Student: The target is an archaeal 4'-phosphopantetheinyl transferase domain-containing protein.

Target sequence: MLHNASKIVSSQKSFTIHFVEHSAHSEDTNNPPLLDPKIMASRSPKRRLHHISGRHALSKISQSRDGDTLQIVPDMGGCLVRDGRIFARCSISHSDYGAVAVVAPSDMPVGVDLEPRNRKVSQGAFNLILNEEEQNDVHDEHSRLRIWMSKEAISKALGIGMSISKDITHDGKSWTAMGSRWSINSHDVKISDVDHIAVIASRITEET

Starting binder sequence: MDVDKILEEIAKRLNGEILDLDYDDDGRRYTLIFQIKGTNIYIRIIATVIPDGDDDKVKIEINVYEQPKQ

Here is the predicted structure of the unmutated complex.
């Protein structure tokens, strides 16, 4: 099990990240908090395992209590809610090997995507995600994967299932989507002896 | 019925080769990308589960893309 949380500082704010191997808790009878009953009722053991791992990772860094809920709020993404108030932002991702959770202050939308480092993305699928300018500029598999993951992380932080990937763009300084600017942080991690990349998107707060 | 199994069945019935099927656990969002076999047609389906009182709704967004032939 990956036990240590890492604190990452972005601008004047920070977020915490934590990774969990699926194998580390596959025999654990204790369920973490914040489980979704509909996912736990799924007939897919893989979906249930991935879900449990994600909530386990989240519980290690979220300071959740009984009565807290995880809600996906349009335009705000993952929100941890207590007594009707958002107390933190969060995001979860998983691979076949493990899960990652990210927690940030309540005013800092975040999203995370987790992939094995050697994941292949077909050119056809990649062309669905990239806009015309990106398709002209980016040709190697690693860079294509990074662009894909950055768009996924940002879309998760937005909390809306929209086909906006071509409008999630980078101008050389930062990412832009839905009228906001986004910072990308990458984190290399080995999960079950498989190299992974986690890409974390966080909204840049505008200063006066 | 699980949403990801519904999406897999859609791809199967359209003679699709699944290129990516993923779900966003915290967003209850599923994404399927497949290519219709023997064609340059790619389809992305985004399915979002939205709570609606006692029943959930599923919002579906579909993008269809045809690649230039090479």
């Amino acid at each position: 099990m990956l036990h240590n949380a890492s604190k990452i500082v972005s601008s004047q704010k920070s977020f915490t990240i934590h990774f969990v191997e699926h194998s580390a808790h596959s025999e654990d009878t204790n369920n973490p908090p914040l489980l979704d009953p509909k996912i736990m009722a799924s007939r897919s053991p893989k979906r249930r395992l991935h879900h449990i791992s994600g909530r386990h990772a989240l519980s290690k860094i979220s300071q959740s209590r009984d009565g807290d809920t995880l809600q996906i709020v349009p335009d705000m993404g993952g929100c941890l809610v207590r007594d009707g108030r958002i107390f933190a932002r969060c995001s979860i991702s998983h691979s076949d090997y493990g899960a990652v959770a990210v927690v940030a202050p309540s005013d800092m939308p975040v999203g995370v995507d987790l992939e094995p480092r050697n994941r292949k993305v077909s050119q056809g699928a990649f062309n669905l995600i990239l806009n015309e300018e990106e398709q002209n500029d980016v040709h190697d598999e690693h860079s294509r994967l990074r662009i894909w993951m950055s768009k996924e992380a940002i879309s998760k932080a937005l909390g809306i299932g929209m086909s906006i990937s071509k409008d999630i763009t980078h101008d050389g300084k930062s990412w832009t989507a839905m009228g906001s600017r986004w910072s990308i942080n990458s984190h290399d991690v080995k999960i079950s002896d498989v190299d992974h990349i986690a890409v974390i998107a966080s909204r840049i707060t505008e200063e006066t | 019925m699980d949403v990801d199994k519904i999406l897999e069945e859609i791809a199967k019935r359209l003679n699709g080769e699944i290129l990516d099927l993923d779900y966003d656990d915290d967003g209850r969002r599923y994404t399927l990308i497949f290519q219709i076999k023997g064609t340059n047609i790619y389809i992305r389906i985004i399915a979002t589960v939205i709570p609606d009182g006692d029943d959930d709704k599923v919002k579906i967004e579909i993008n269809v893309y045809e690649q230039p032939k090479q």

Tutor: All structures and mutation effects here come from computational predictions, not measurements.

Student: What does E66K do to the binder?

Tutor: Predicted binding is unchanged. Position 66 lies on the binder's fourth strand, where neither glutamate nor lysine keeps in contact with the target, which probably explains why reversing the charge is tolerated. The starting design remains our baseline.

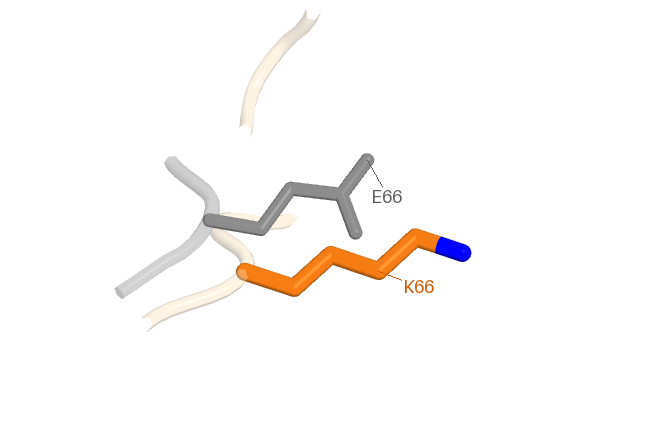
E66K is shown with the old side chain gray and the new one orange; target residues, blue in the close-ups, are too distant to appear here. Each close-up shows one of several predicted models, with close polar atoms joined by dashes; the discussion ignores those that don't recur across predictions.

Student: What about Y65F, next door?

Tutor: The predicted effect is neutral. Both rings rest against the target's L128, so the tyrosine hydroxyl appears dispensable. The baseline keeps Y65.

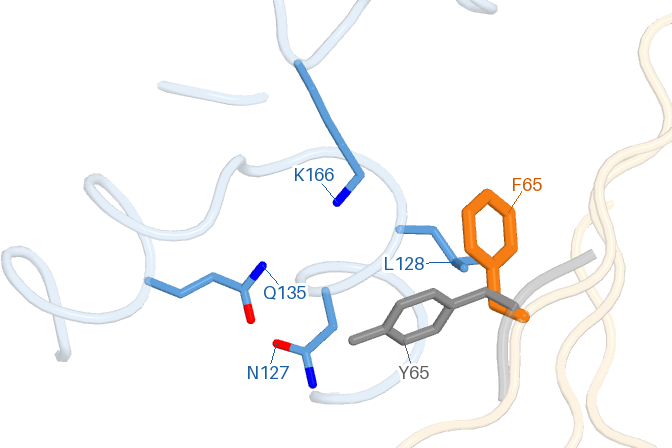
Y65F is shown with target residues N127, L128, Q135 and K166.

Student: How does the candidate with D20Y+R44M fare?

Tutor: It is predicted to strengthen binding greatly, and it becomes the baseline. On the binder's first strand, D20 forms a salt bridge with the target's R119. Y20 instead lies against target W148 and hydrogen-bonds to target E152, using both its ring and its hydroxyl. On the third strand, R44 and M44 each only graze the area around the target's L128, I129 and S163.

An uncharged side chain may suit that partly hydrophobic area better, and tyrosine may cover W148 better than aspartate does. Since the mutations come together, neither can take the credit alone.

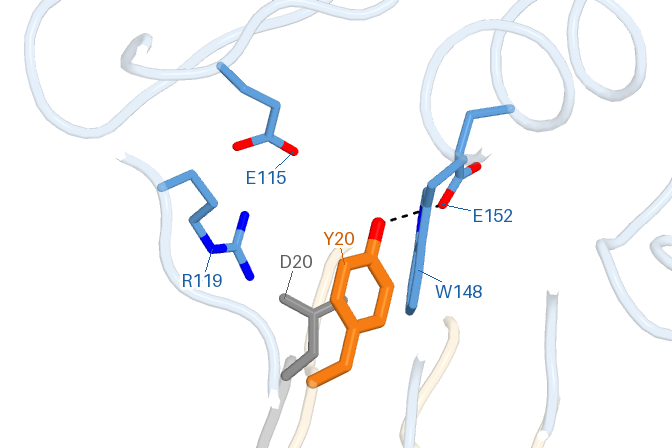
D20Y is shown with target residues E115, R119, W148 and E152.

Student: What happens with D25S+N63E?

Tutor: Predicted binding is reduced, so both are dropped. The binder's loop residue D25 sits loosely near several target residues, including H51 and K156, while serine settles against target I92. On the fourth strand, N63 brushes target S163, and glutamate finds no lasting partner. The salt bridge from binder R28 to target D36 also disappears. The loop may benefit from a negative charge at 25, but either mutation could be responsible.

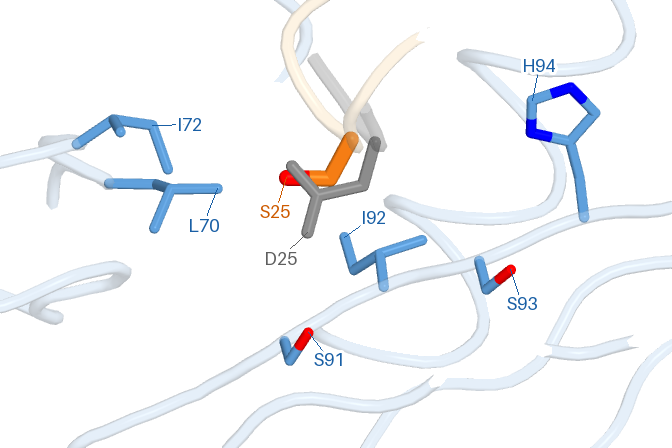
D25S is shown with target residues L70, I72, S91, I92, S93 and H94.

Student: And Y42F+M44E?

Tutor: This candidate underperforms in silico, and the baseline stands. On the third strand, F42 preserves the tyrosine's contacts with the target's G124 and L128. M44 lightly touches target L128, I129, M162 and S163, whereas glutamate retains only a faint contact with I129. A charge beside these largely nonpolar residues could be costly, although this pair alone cannot establish that.

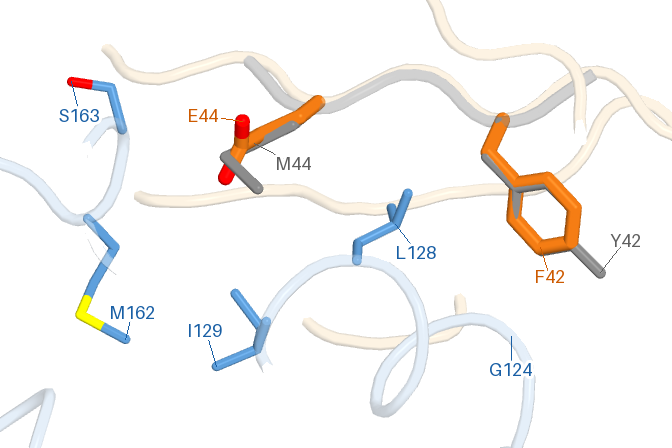
Y42F+M44E is shown with target residues G124, L128, I129, M162 and S163.

Student: What is the prediction for D24Y+D25I?

Tutor: The pair is predicted to weaken binding and is not kept. Y24 retains the aspartate's contact with target K156 and adds target I72, while I25 nestles against the target's L70, I72 and I92. However, the binder shifts on the target, separating its R28 from target D36 and its I33 from target I129. The added hydrophobic contact may come at the expense of the fit elsewhere.

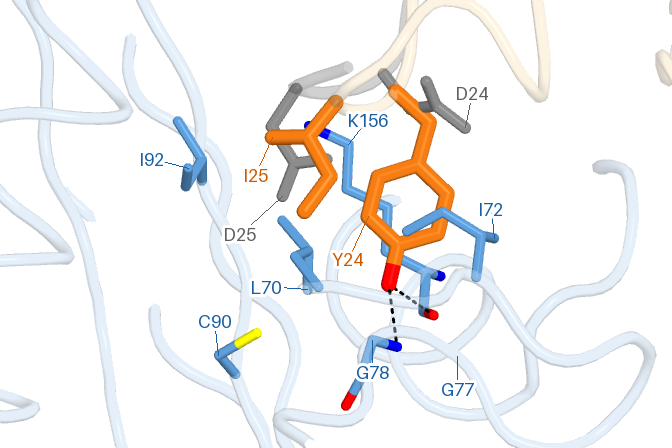
D24Y+D25I is shown with target residues including L70, I72, C90, I92 and K156.

Student: How about E61I+Q67L?

Tutor: The predicted effect is negative, so neither carries forward. On the fourth strand, E61 hydrogen-bonds to the target's S163, which an isoleucine side chain cannot do. In the binder's tail, L67 sits more closely against target N127 and L128 than glutamine does, but binder Y65 loses its own contact with L128. Either loss might outweigh what leucine adds.

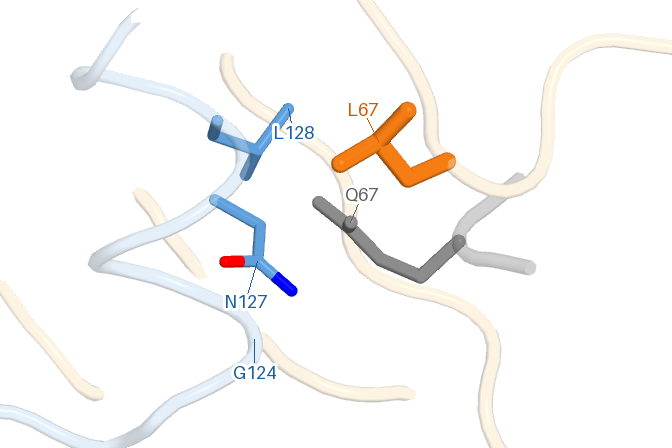
Q67L is shown with target residues G124, N127 and L128, with the old binder overlaid on the new pose.

Student: What if Y42F comes with a different partner, as Y42F+V49Q?

Tutor: Predicted binding stays about the same, and the baseline is retained. F42 again lies against the target's G124 and L128, and position 49, on the same strand, has no persistent target contact with either side chain. This suggests that M44E is the main liability in Y42F+M44E.

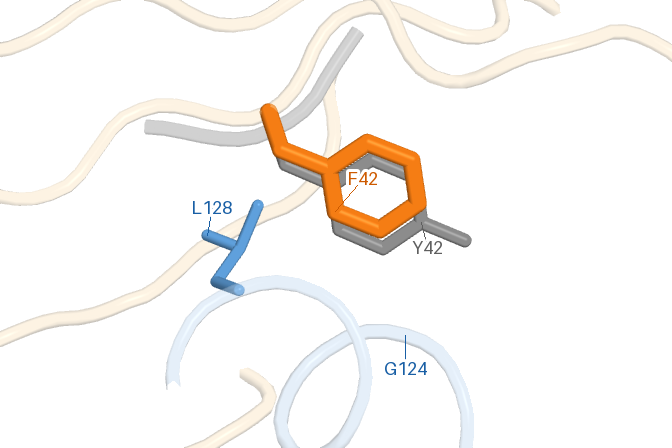
Y42F is shown with target residues G124 and L128.

Student: What comes of D4Y+Y20W?

Tutor: It underperforms the baseline in silico and is set aside. D4, in the binder's helix, forms a salt bridge with the target's R47, and tyrosine offers no stable contact in its place. W20 lies against target R119 and W148 but lacks the hydrogen bond from Y20 to target E152. The missing salt bridge and the bulkier ring are both plausible causes, and this candidate does not separate them.

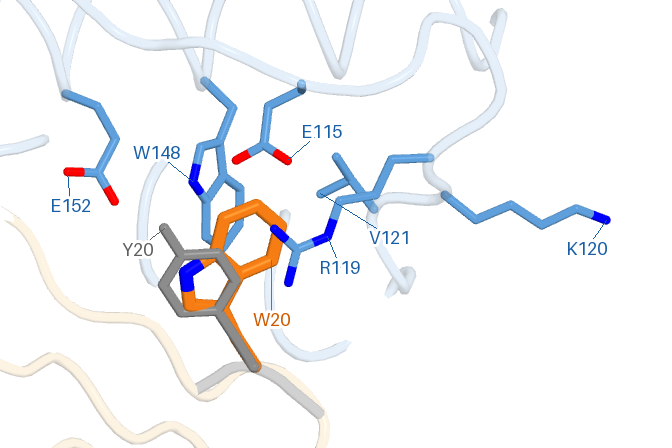
Y20W is shown with target residues including R119, V121, W148 and E152.

Student: And I46E+D56E?

Tutor: Predicted binding is improved, making this the new baseline. On the third strand, I46 rests against the target's G161 and S163. Glutamate stays against that loop, at G161 and M162, and adds a hydrogen bond to the M162 backbone. An exposed backbone NH is a natural partner for a carboxylate.

On the fourth strand, E56 still touches target K38, but its salt bridge is with target R43, whereas that of D56 is with K38. The longer reach may help, though the gain could come from either mutation.

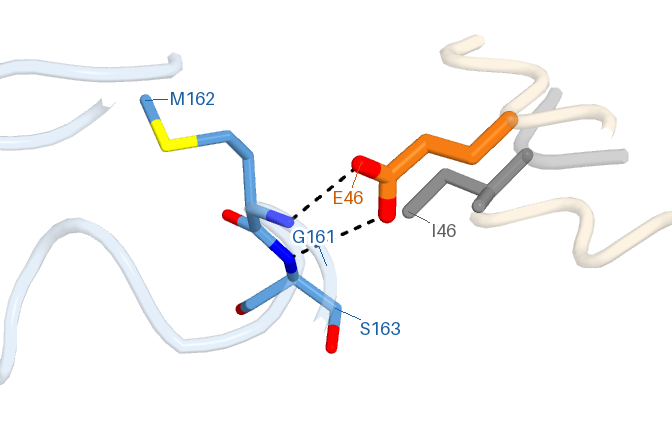
I46E is shown with target residues G161, M162 and S163.

Student: What does D26I do?

Tutor: It is predicted to strengthen binding, and it joins the baseline. The aspartate in this binder loop hydrogen-bonds to the target's H51 and pairs with its R55. Isoleucine instead fits against a largely nonpolar patch formed by target I72, G78, C90, S91 and I92, while the binder's D25 takes over the salt bridge to R55. The loop seems to gain hydrophobic packing without giving up the charge pairing. The earlier D24Y+D25I reaches part of the same patch, so where the hydrophobic residue sits probably matters.

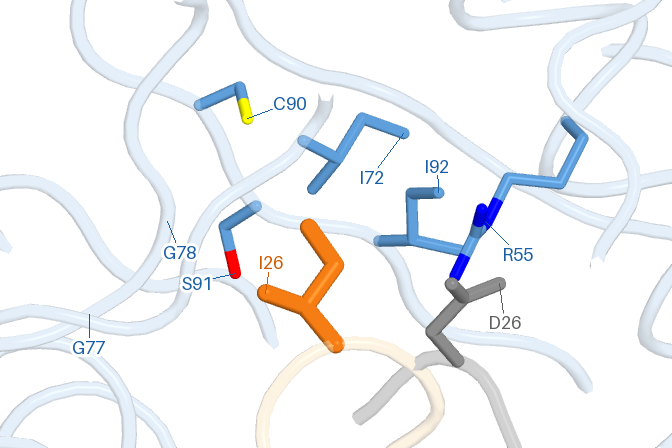
D26I is shown with target residues including R55, I72, C90 and I92, with the old binder overlaid on the new pose.

Student: How does N63H compare?

Tutor: It performs on a par with the baseline in silico and is not adopted. Histidine makes fuller contact with the target's S163 than asparagine does, but leaning on a small polar side chain apparently adds little.

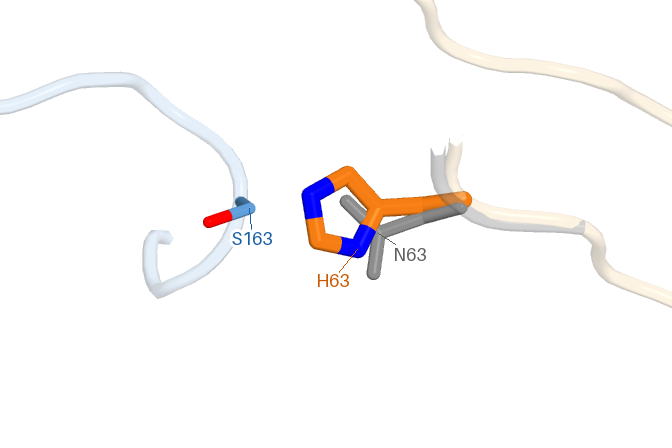
N63H is shown with target residue S163.

Student: What about Y23Q?

Tutor: There is no appreciable change in predicted binding, so Y23 stays. On the first strand, glutamine lies against the target's R47, as tyrosine does, and the neighbouring binder residue D22 gains a salt bridge to that arginine. An aromatic ring seems unnecessary here.

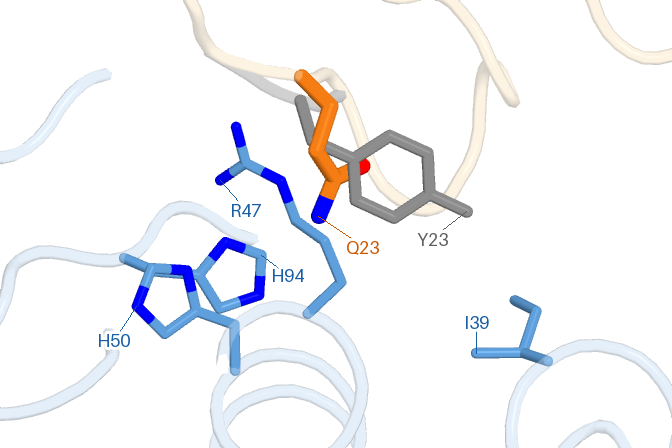
Y23Q is shown with target residues I39, R47, H50 and H94.

Student: And Y23E+E46K?

Tutor: Here the predicted effect is negative, and both are discarded. E23 maintains the contact with target R47. K46, though, only skims the target's G161 and S163 and loses the hydrogen bond to the M162 backbone. Lysine's charged amine cannot accept a hydrogen bond as glutamate can. That makes position 46 the likelier cause, but tolerance of glutamine at 23 does not guarantee tolerance of a charge there.

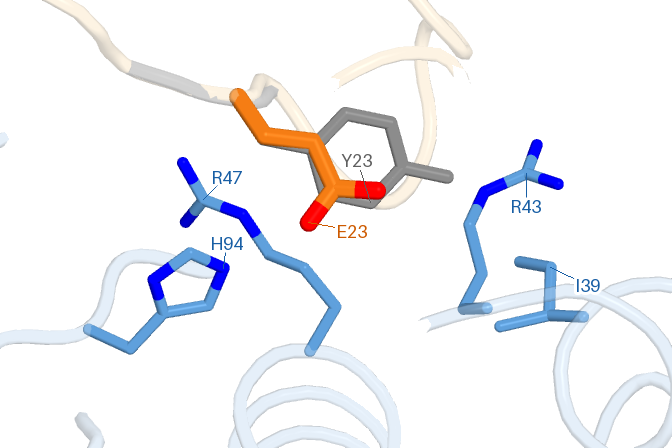
Y23E is shown with target residues I39, R43, R47 and H94.

Student: What is the effect of D24R?

Tutor: Predicted binding is essentially unchanged. At the end of the first strand, arginine keeps the contact with target K156, adds a salt bridge to target E152, and hydrogen-bonds to the target's S155 and I160 backbone. Meanwhile, the binder's M1 and D2 lose contacts with target S42, R43 and S44. These changes may offset each other, though the contacts give no clear explanation. The baseline keeps D24.

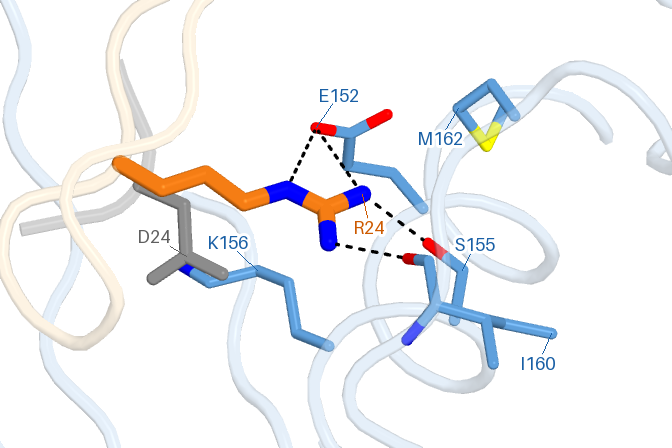
D24R is shown with target residues E152, S155, K156, I160 and M162.

Student: How does D55Y fare?

Tutor: It roughly matches the baseline in silico and is left out. The binder's D55, on the fourth strand, has a backbone hydrogen bond with the target's K38, while tyrosine makes only glancing contact with that lysine. This interaction appears to matter little.

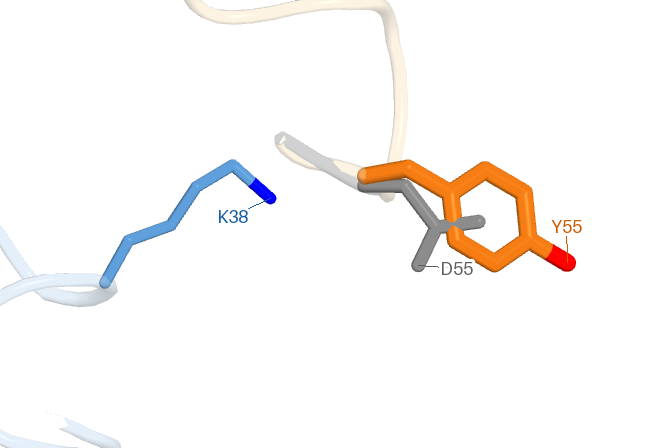
D55Y is shown with target residue K38.

Student: What happens with Y20T?

Tutor: The predicted effect is neutral, and Y20 remains. Threonine still touches the target's W148 but gives up the packing against target R119 and the hydrogen bond to target E152. Binder D22 picks up a salt bridge to R119, perhaps compensating. So neither the ring nor its hydrogen bond looks essential in this baseline, which cautions against crediting them for the gain from D20Y+R44M.

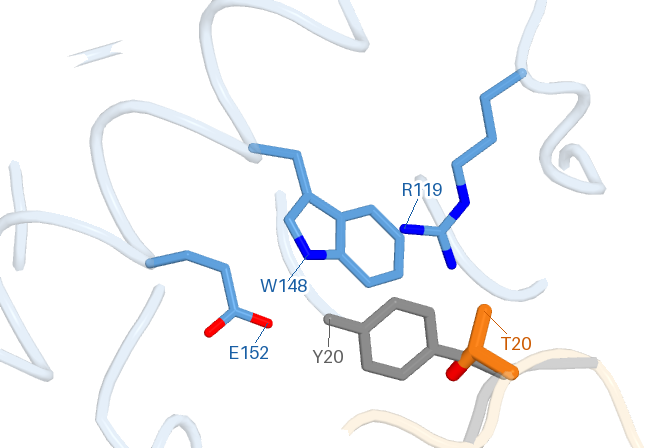
Y20T is shown with target residues R119, W148 and E152.

Student: And Y65L?

Tutor: This mutation is predicted to weaken binding, so it is not carried forward. Leucine keeps the contact with target L128 and also reaches target N127, so the local contacts do not explain the decline. Some distant ones rearrange, with binder L19 leaving target A125, for example. Because phenylalanine is tolerated at 65, a flat aromatic ring may fit this surface better than a branched side chain.

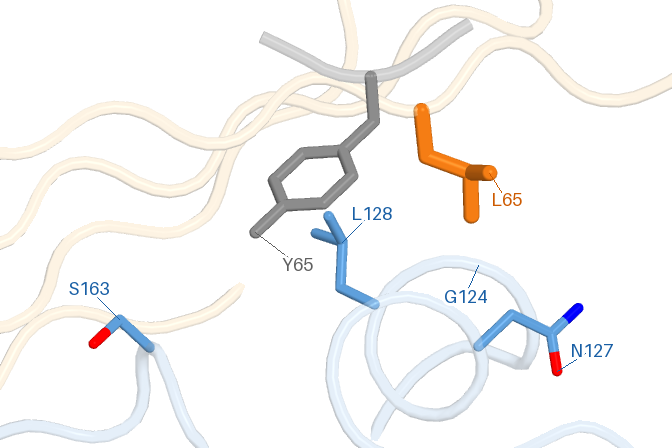
Y65L is shown with target residues G124, N127, L128 and S163.

Student: Which candidate is best overall?

Tutor: The one carrying D20Y+D26I+R44M+I46E+D56E. It outperforms the starting design by a wide margin in silico, and its interface is predicted with confidence.

Its sequence is: MDVDKILEEIAKRLNGEILYLDYDDIGRRYTLIFQIKGTNIYIMIEATVIPDGDDEKVKIEINVYEQPKQ

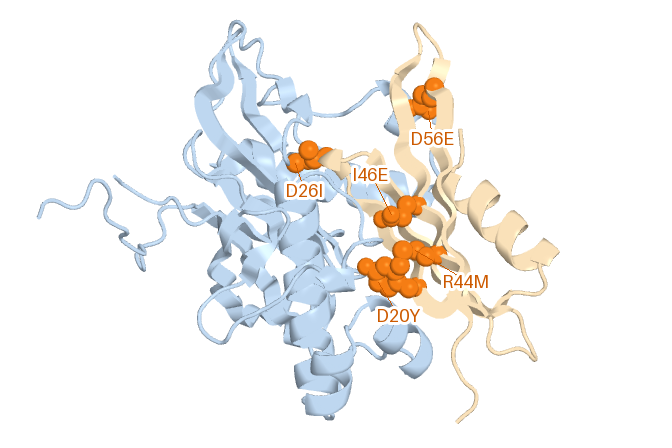
The whole final complex is shown with the target pale blue, the binder pale orange and the side chains that differ from the start as orange spheres.

Student: So what does this target want from a binder?

Tutor: The predictions favor a hydrophobic side chain, here isoleucine, at binder position 26, against the target's I72, C90 and I92, with D25 beside it to pair with target R55. That is the only gain traced to a single mutation. The largest comes from making 20 and 44 uncharged together: tyrosine at 20 against target W148, where threonine also serves, and methionine at 44 near target M162.

They also favor glutamates at 46 and 56, again as a pair, reaching the target's M162 backbone and R43 respectively. Aromatic rings at 42 and 65 cover target L128, and neither appears to need a hydroxyl. Binder D4, paired with target R47, and binder E61 look worth keeping, though that evidence comes from double mutations.

The predictions argue against leucine at 65 and, less certainly, against glutamate at 44, lysine at 46, tryptophan at 20 and bulky hydrophobic residues at 24 and 25 together. Positions 23, 49, 55, 63 and 66 each tolerate a substitution without predicted benefit, and as D24R shows, extra contacts alone need not improve predicted binding.